Side-chain changes in a nanobody against CutA

The target was the putative divalent ion tolerance protein CutA from Nitrobacteraceae.

Target sequence: MADDVCIVMTTVTTPEQAKALARAVVDARLAACAQTLPISSCYRWEGKVVEDGEQMILFKTRTDQFAVLEVLLLELHPYDTPEIIRLPVDGVGEKYRAWLMGEVG

Starting nanobody, numbered sequentially: QVQLQESGGGLVQAGGSLRLSCTTSGFTGKIKEMSWFRQAPGEEREFVGAIAVGLGLADYADSVKGRFTISRDNAKNTFYLQMNSLKTEDTAVYYCAKARNPRSPRSVDFAGYWGQGTQVTVSS

Folding the sequences together gives this model.
């Protein structure tokens, strides 16, 4: 069971913001890894469909660190209502899990 | 009531410098990002740059990168745009803006809080 590992997802606007946020989280040992990718977002805002280019960040971390990670993300994030989503992990390779658990906390 | 007020515009010779101020009031929470836009006569508003306060990170349009710097007064709700090596092409009304869409603050047509603007005129 890999219920002690999770992925935390957020989005920011620019690659520079993604790099800075990823660096801050990994330096604080609140994630073992942060991966970023460019995305297109489509959502409703005030009765209209809005389309934006953004950067998605996936943090690989321990489930028991989510509350602390959320606090840091809320402090640093440039958005008023940032996307902060925890995804449960159902399975993870044991060598990767062992590394991850040692780099967080 | 939320209010943004720009000041510091004026007439300056090419190659010169100006510092614009954006004073904020009436916001109930921390301002996490502030943007600067400009509008030349007959043109749409153009993104100039923005600062992400928590990250201490500013980014800029290519046309002003290296010449303009955005900063914030730590003790005040005031944001600055330092404009150096000014060119006649920088002539515009400059606005500070805070996005009202809390999920994506950067669209030029974005409905948000805007100041009244301050005129910058760069003469040759």
């Amino acid at each position: 069971m890999a219920d002690d590992v999770c992925i935390v997802m957020t989005t920011v606007t620019t690659p520079e913001q993604a790099k800075a946020l990823a660096r801050a989280v990994v330096d604080a040992r609140l994630a073992a890894c942060a991966q970023t990718l460019p995305i297109s977002s489509c959502y409703r805002w005030e009765g209209k469909v809005v389309e934006d280019g953004e950067q998605m960040i996936l943090f690989k971390t321990r489930t028991d660190q989510f509350a602390v990670l959320e606090v840091l993300l809320l402090e640093l994030h440039p958005y008023d209502t940032p996307e902060i989503i925890r995804l449960p992990v159902d399975g993870v390779g044991e060598k990767y899990r062992a590394w991850l658990m040692g780099e967080v906390g | 009531q939320v209010q943004l007020q720009e000041s510091g515009g004026g007439l300056v010779q090419a190659g010169g410098s100006l510092r614009l101020s954006c004073t904020t009031s009436g916001f109930t929470g921390k301002i996490k990002e502030m943007s600067w836009f400009r509008q030349a006569p007959g043109e749409e508003r153009e993104f100039v740059g923005a600062i992400a306060v928590g990250l201490g990170l500013a980014d800029y349009a290519d046309s002003v990168k290296g010449r303009f710097t955005i900063s914030r007064d730590n003790a005040k709700n005031t944001f600055y745009l330092q404009m150096n090596s000014l060119k006649t092409e920088d002539t515009a009304v400059y606005y500070c803006a805070k996005a009202r869409n809390p999920r994506s603050p950067r669209s030029v047509d974005f409905a948000g809080y805007w100041g009244q603007g301050t005129q910058v005129t760069v003469s040759s």

All structures and shifts in binding described here were computed, not measured.

The first variant put glutamine in place of Leu55, isoleucine in place of Asn101 and tryptophan in place of Arg103. Leu55, in CDR2, had rested on the target's helical residues Gln17, Ala20, Leu21 and Leu76. In CDR3, Asn101 had contacted target Tyr43 and Trp45, and Arg103 target Tyr43 and Glu83. The swap was predicted to leave a far weaker binder than the starting design, which remained the incumbent. No reliable pose emerged to explain the loss.

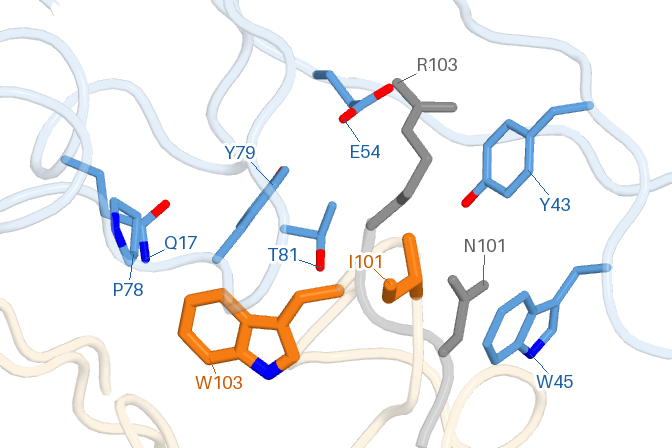
Tryptophan in place of Arg103 and isoleucine in place of Asn101 near target Tyr43 and Trp45, with old side chains gray, new ones orange and target residues blue. These views use one predicted model apiece and draw its polar contacts as dashes; the text counts only contacts that most of the models share.

Next came alanine in place of Glu33, leucine in place of Gly54 and serine in place of Arg106. Glu33, in CDR1, had hydrogen-bonded to target Gln17. Gly54 had grazed target Glu75 and Leu76, and Arg106 target Thr13, Thr14 and Gln17. The complex was predicted to form far less readily. Leu54 settled against target Leu76, but Ala33 lost the hydrogen bond and Ser106 made no lasting contact. Any of the three could have been responsible.

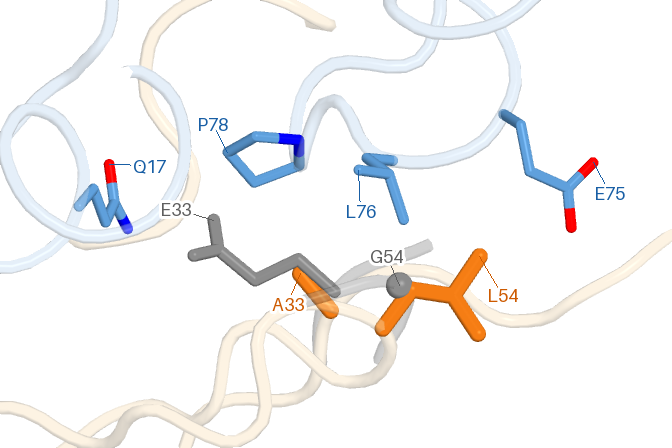
Leucine in place of Gly54 and alanine in place of Glu33, with target Gln17 and Leu76.

Another variant had arginine in place of Lys32, serine in place of Asp59 and leucine in place of Asn101. Lys32 had hydrogen-bonded to the target backbone at Leu74, His77 and Tyr79, Asp59 had brushed target Thr14, and Asn101 had bonded to target Tyr43. The computed effect on binding was about null. Arg32 kept two backbone bonds, Leu101 still lay against target Trp45, and binder Arg103 took over the bond to Tyr43, which may have offset the lost contacts.

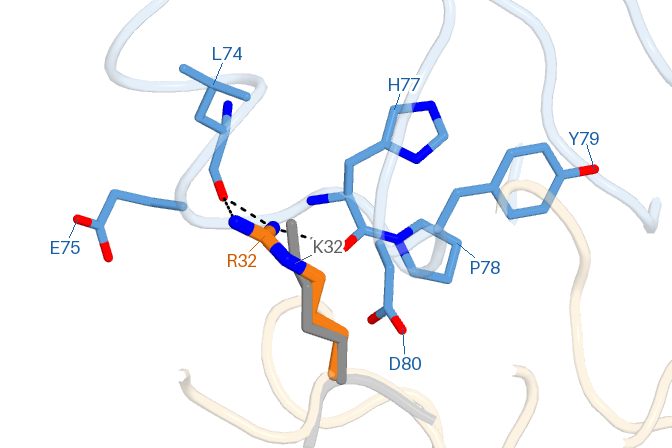
Arginine in place of Lys32, with target Leu74, His77 and Tyr79.

Glycine in place of Ser104 removed a CDR3 side chain at a position that had hydrogen-bonded to target Asp52. Once it was introduced, the nanobody was predicted to bind neither more tightly nor more weakly. The bond disappeared while binder Phe110 came against Asp52, so the serine seemed dispensable.

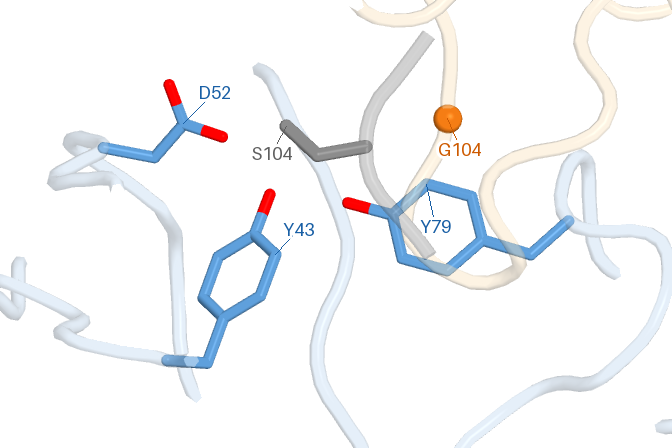
Glycine in place of Ser104, with target Tyr43, Asp52 and Tyr79.

Aspartate in place of Lys32 came with leucine in place of Gly54 and threonine in place of Ser104. The old residues had met, respectively, the target backbone around His77, the edge of target Glu75 and Leu76, and target Asp52. The prediction amounted to a large loss for binding, with no trustworthy pose. Backbone carbonyls at a helix end generally suit a positive charge, making Asp32 a suspect, though Leu54 had also appeared in an earlier loss.

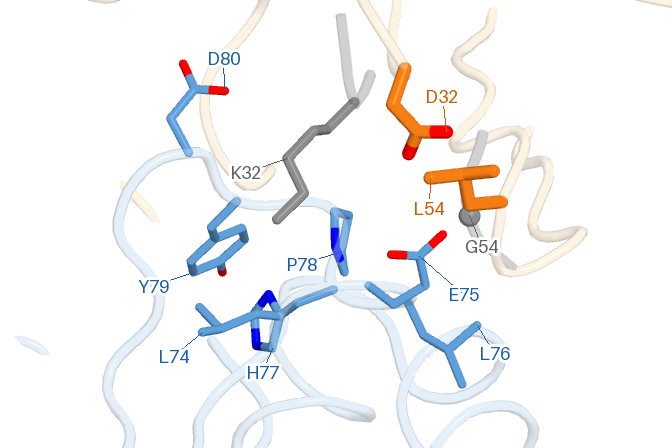
Aspartate in place of Lys32 and leucine in place of Gly54, laid onto the earlier design's pose beside target Leu74 through Asp80.

Arginine in place of Glu33 reversed the charge of the residue bonded to target Gln17. This registered as a possible non-event for predicted affinity. Arg33 only skimmed target Pro78, suggesting that the Gln17 bond contributed little and did not by itself explain the earlier loss involving alanine.

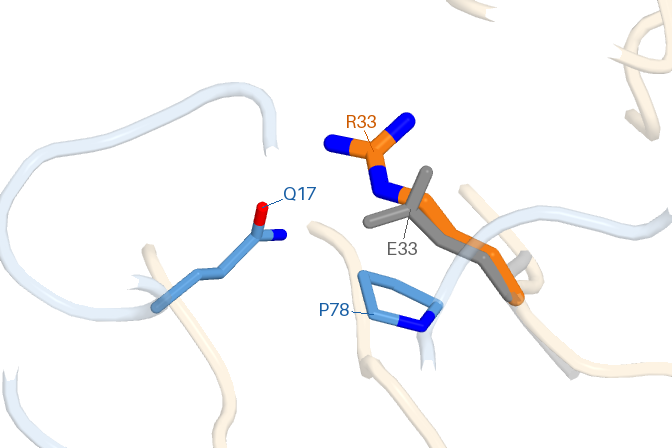
Arginine in place of Glu33, with target Gln17 and Pro78.

Arginine in place of Ala52 enlarged a CDR2 residue that had lightly touched target Gln17 and Pro78. Swapping it in was expected to leave a weaker binder. Arg52 pressed on Pro78, and binder Ser104 lost its bond to target Asp52. A long, charged side chain with no acidic partner probably fitted this space poorly.

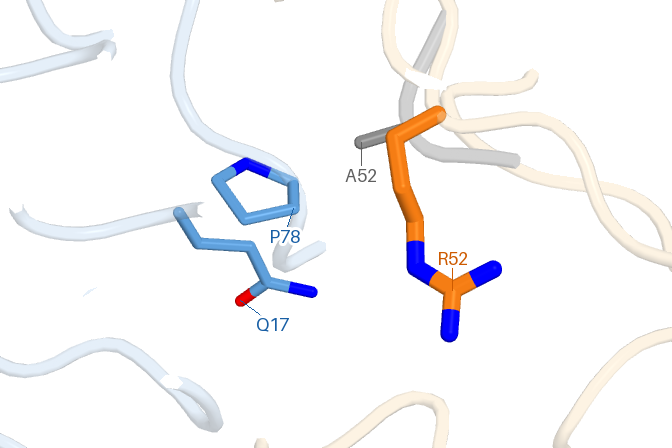
Arginine in place of Ala52, with target Gln17 and Pro78.

The next changes were lysine in place of Asp59, phenylalanine in place of Pro102 and lysine in place of Ser104. Pro102 had nestled against target Trp45, Asp80 and Thr81, while Asp59 had grazed target Thr14 and Ser104 had bonded to target Asp52. This complex was expected to form less readily. Lys104 gained a salt bridge to Asp52, but Phe102 lay on target Pro78, away from the proline's partners. Losing the rigid proline may have reshaped the loop.

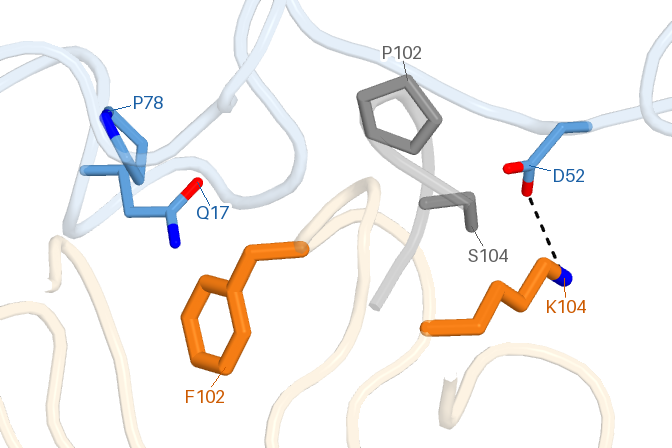
Phenylalanine in place of Pro102 and lysine in place of Ser104, with target Asp52 and Pro78 and the old binder laid onto the new pose.

Tyrosine in place of Leu57 accompanied tryptophan in place of Arg100 and phenylalanine in place of Asn101. Leu57 had leaned on target Glu16 and Gln17, Arg100 had paired with target Glu46, and Asn101 had bonded to target Tyr43. The modelled effect on binding was strongly unfavorable. Tyr57 reached target Ala20 and Phe101 met target Trp45, while Trp100 hardly touched Glu46. Together, the rings apparently failed to repay the contacts they displaced.

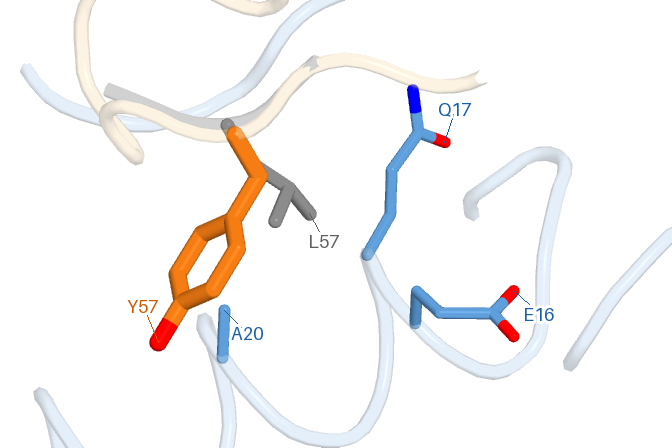
Tyrosine in place of Leu57, with target Glu16, Gln17 and Ala20.

Tryptophan in place of Leu55 altered only the residue seated among target Gln17, Ala20, Leu21 and Leu76. With it, the nanobody became a far weaker binder in the prediction and had no dependable pose. The patch was largely nonpolar, but probably too confined for so large a ring.

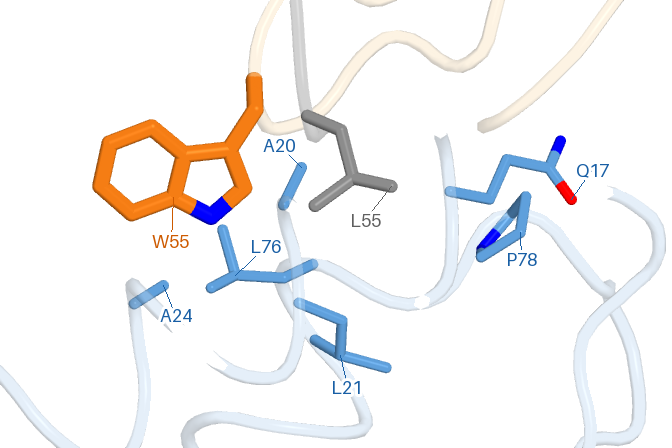
Tryptophan in place of Leu55, with target Ala20, Leu21 and Leu76.

Then came isoleucine in place of Leu55, phenylalanine in place of Leu57 and glutamine in place of Pro105. Both leucines had touched target Gln17 and its helical neighbors, and Pro105 had brushed target Thr13. The prediction read as a loss for binding. Ile55 kept its nonpolar partners but lost Gln17, Phe57 retained the leucine's contacts, and Gln105 hydrogen-bonded to Gln17. These contacts did not clearly explain the decline.

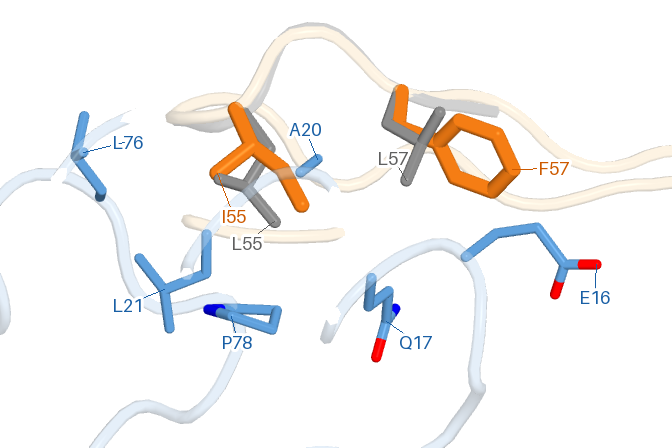
Isoleucine in place of Leu55 and phenylalanine in place of Leu57, with target Glu16, Gln17 and Leu21.

Aspartate in place of Arg100 reversed the binder's charge in a salt bridge with target Glu46. The prediction flagged little if any change in affinity. Asp100 sat near the like-charged Glu46 but rested on target Trp45, and binder Phe110 reached target Trp45 and Val50. Either the bridge mattered little or the new packing compensated.

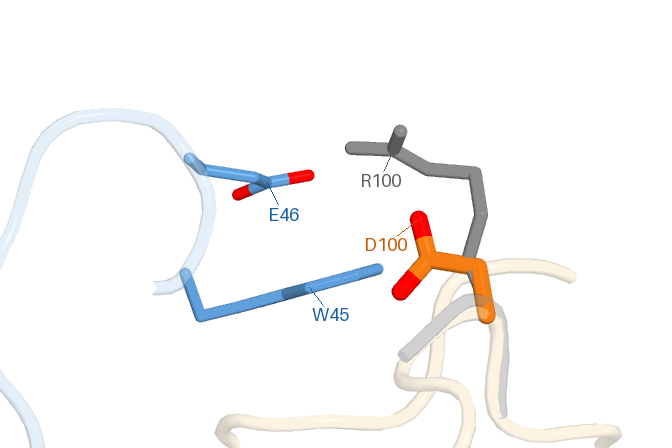
Aspartate in place of Arg100, with target Trp45 and Glu46.

Aspartate in place of Leu55 put a charge at the position facing target Ala20, Leu21 and Leu76. The exchange was predicted to leave a much weaker binder, and no convincing pose was found. Burying a carboxylate against nonpolar groups was the likely cost. Alongside the tryptophan result, this suggested that both size and polarity mattered here.

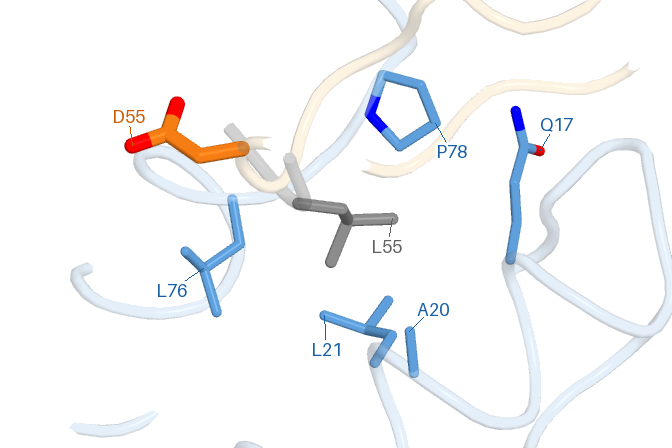
Aspartate in place of Leu55, laid onto the earlier design's pose beside target Ala20, Leu21 and Leu76.

Aspartate in place of Arg100 returned with glycine in place of Asn101 and histidine in place of Phe110. Arg100 had paired with target Glu46 and Asn101 had met target Tyr43 and Trp45, whereas Phe110 had no stable partner. The complex was predicted to form more readily, and this variant became the incumbent, carrying all three changes forward.

Gly101 made backbone-to-backbone hydrogen bonds with target Asp80 and Thr81, even though Asp100 lay near Asp80's like charge. His110 bonded to target Tyr43 and lay against Trp45, while binder Arg103 traded target Glu83 for bonds to Tyr43 and Asp52. Glycine plausibly let the loop approach more closely, and histidine offered a ring able to hydrogen-bond. Asp100 alone had been neutral, but the contributions within this combination could not be separated.

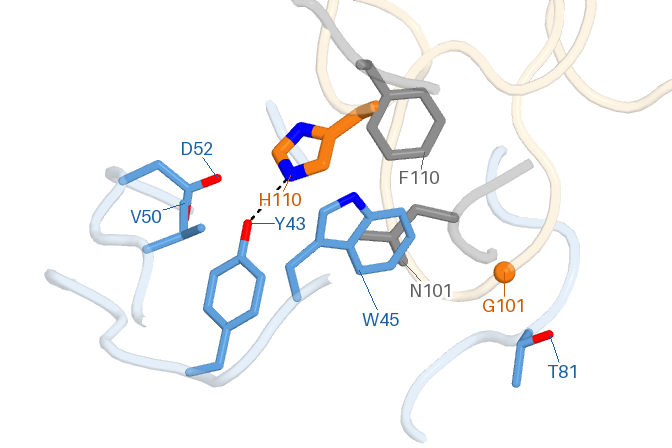
Glycine in place of Asn101 and histidine in place of Phe110, with target Tyr43, Trp45 and Thr81 and the old binder laid onto the new pose.

The new incumbent received isoleucine in place of Lys32, arginine in place of Gly101 and glutamine in place of Ser104. Lys32 had bonded to the target backbone at Leu74 and His77, and Gly101 at Asp80 and Thr81, while Ser104 had skimmed target Thr13 and Tyr79. The computed effect on binding was highly unfavorable. Ile32 still touched target Tyr79 and Asp80, Arg101 met target Trp45, and Gln104 bonded to target Gln17. Both sets of backbone bonds vanished, however, which probably outweighed these contacts.

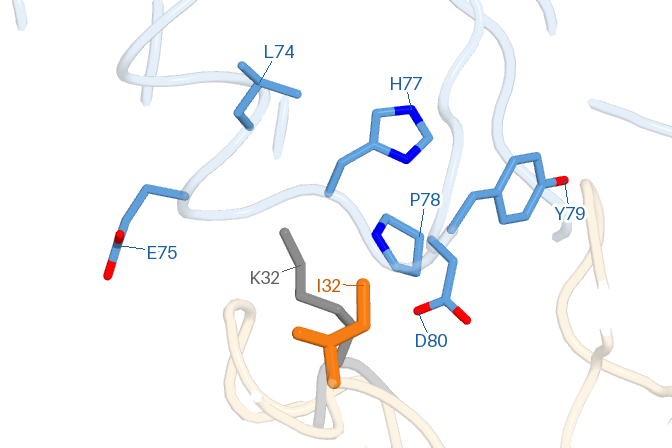
Isoleucine in place of Lys32, with target Leu74, His77, Tyr79 and Asp80.

Valine in place of Leu57 was combined with lysine in place of Arg103 and arginine in place of Ser107. Leu57 had covered target Glu16, Gln17 and Ala20, Arg103 had engaged target Tyr43, Asp52 and Glu54, and Ser107 had no regular contact. Once these were introduced, modelled binding was neither tighter nor weaker. Val57 kept only Glu16, and Arg107 scarcely reached the target. Lys103 lay along Tyr43 and kept the Glu54 salt bridge, so another long, positive side chain seemed adequate.

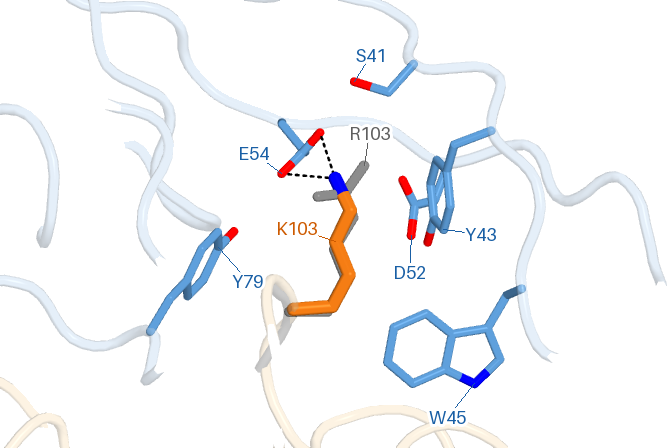
Lysine in place of Arg103, with target Tyr43, Trp45, Asp52 and Glu54.

Valine in place of Leu57 was also tried alone, shortening the residue over target Glu16, Gln17 and Ala20. By the prediction, it was a non-event for binding. Again only the Glu16 contact survived, implying that the leucine's extra reach added little.

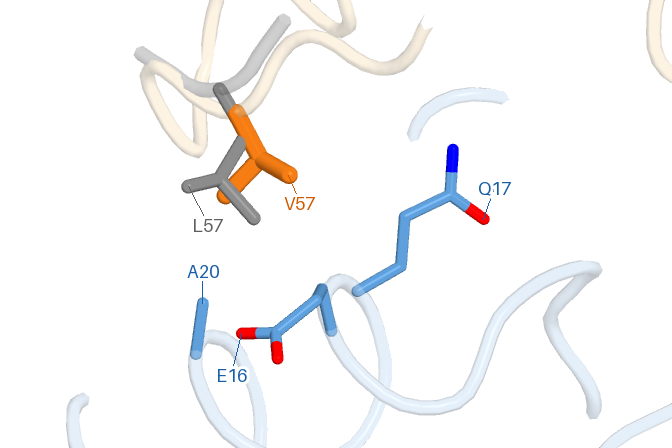
Valine in place of Leu57, with target Glu16, Gln17 and Ala20.

Glycine in place of Ser104 was repeated on this incumbent, where the serine only grazed target Thr13 and Tyr79. The prediction flagged an affinity gain, and the change was kept. Gly104 itself made little contact, but binder Arg103 gained packing against target Tyr79 and binder Lys32 a bond to the backbone of target Glu75. Since the same change had been neutral earlier, glycine's flexibility probably helped only in the remodelled loop.

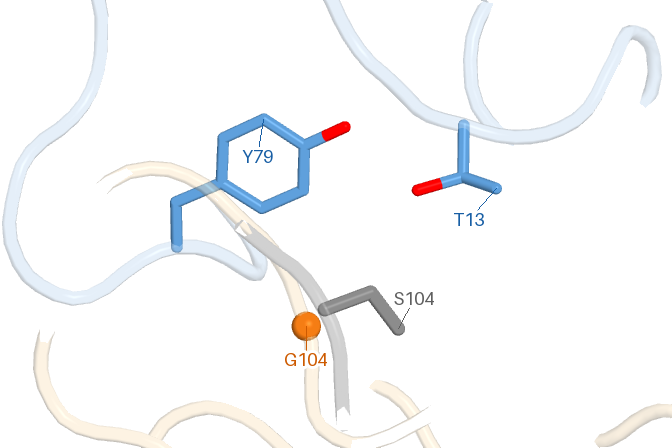
Glycine in place of Ser104, with target Thr13 and Tyr79.

That variant was the best overall, with a confidently modelled interface and predicted binding far better than the start's. It carried aspartate in place of Arg100, glycine in place of both Asn101 and Ser104, and histidine in place of Phe110.

Final sequence: QVQLQESGGGLVQAGGSLRLSCTTSGFTGKIKEMSWFRQAPGEEREFVGAIAVGLGLADYADSVKGRFTISRDNAKNTFYLQMNSLKTEDTAVYYCAKADGPRGPRSVDHAGYWGQGTQVTVSS

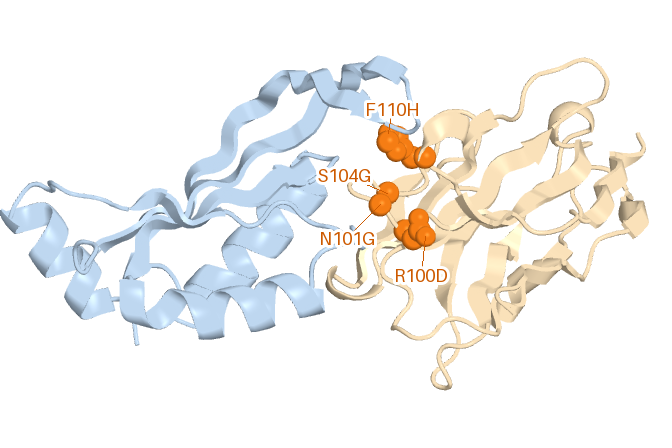
The whole final complex, with the target pale blue, the binder pale orange and side chains that differ from the start as orange spheres.

Against this target, the predictions favored leucine at binder position 55, on the helical patch around target Ala20 and Leu21, and a positive hydrogen-bond donor at position 32, facing the target backbone near Leu74. In CDR3 they favored a combination: glycine at 101 against the backbone of target Asp80 and Thr81, proline at 102 on target Trp45, a long positive residue at 103 between target Tyr43 and the nearby acids, and histidine at 110 against target Tyr43 and Trp45. In that setting they also favored glycine at 104.

The predictions tolerated charge reversal at binder positions 33 and 100, and valine at 57. They argued against tryptophan or aspartate at 55 and arginine at 52. Less certainly, because those changes came in groups, they also disfavored losing the positive charge at 32, placing leucine at 54, and adding aromatic bulk at positions 100 to 102.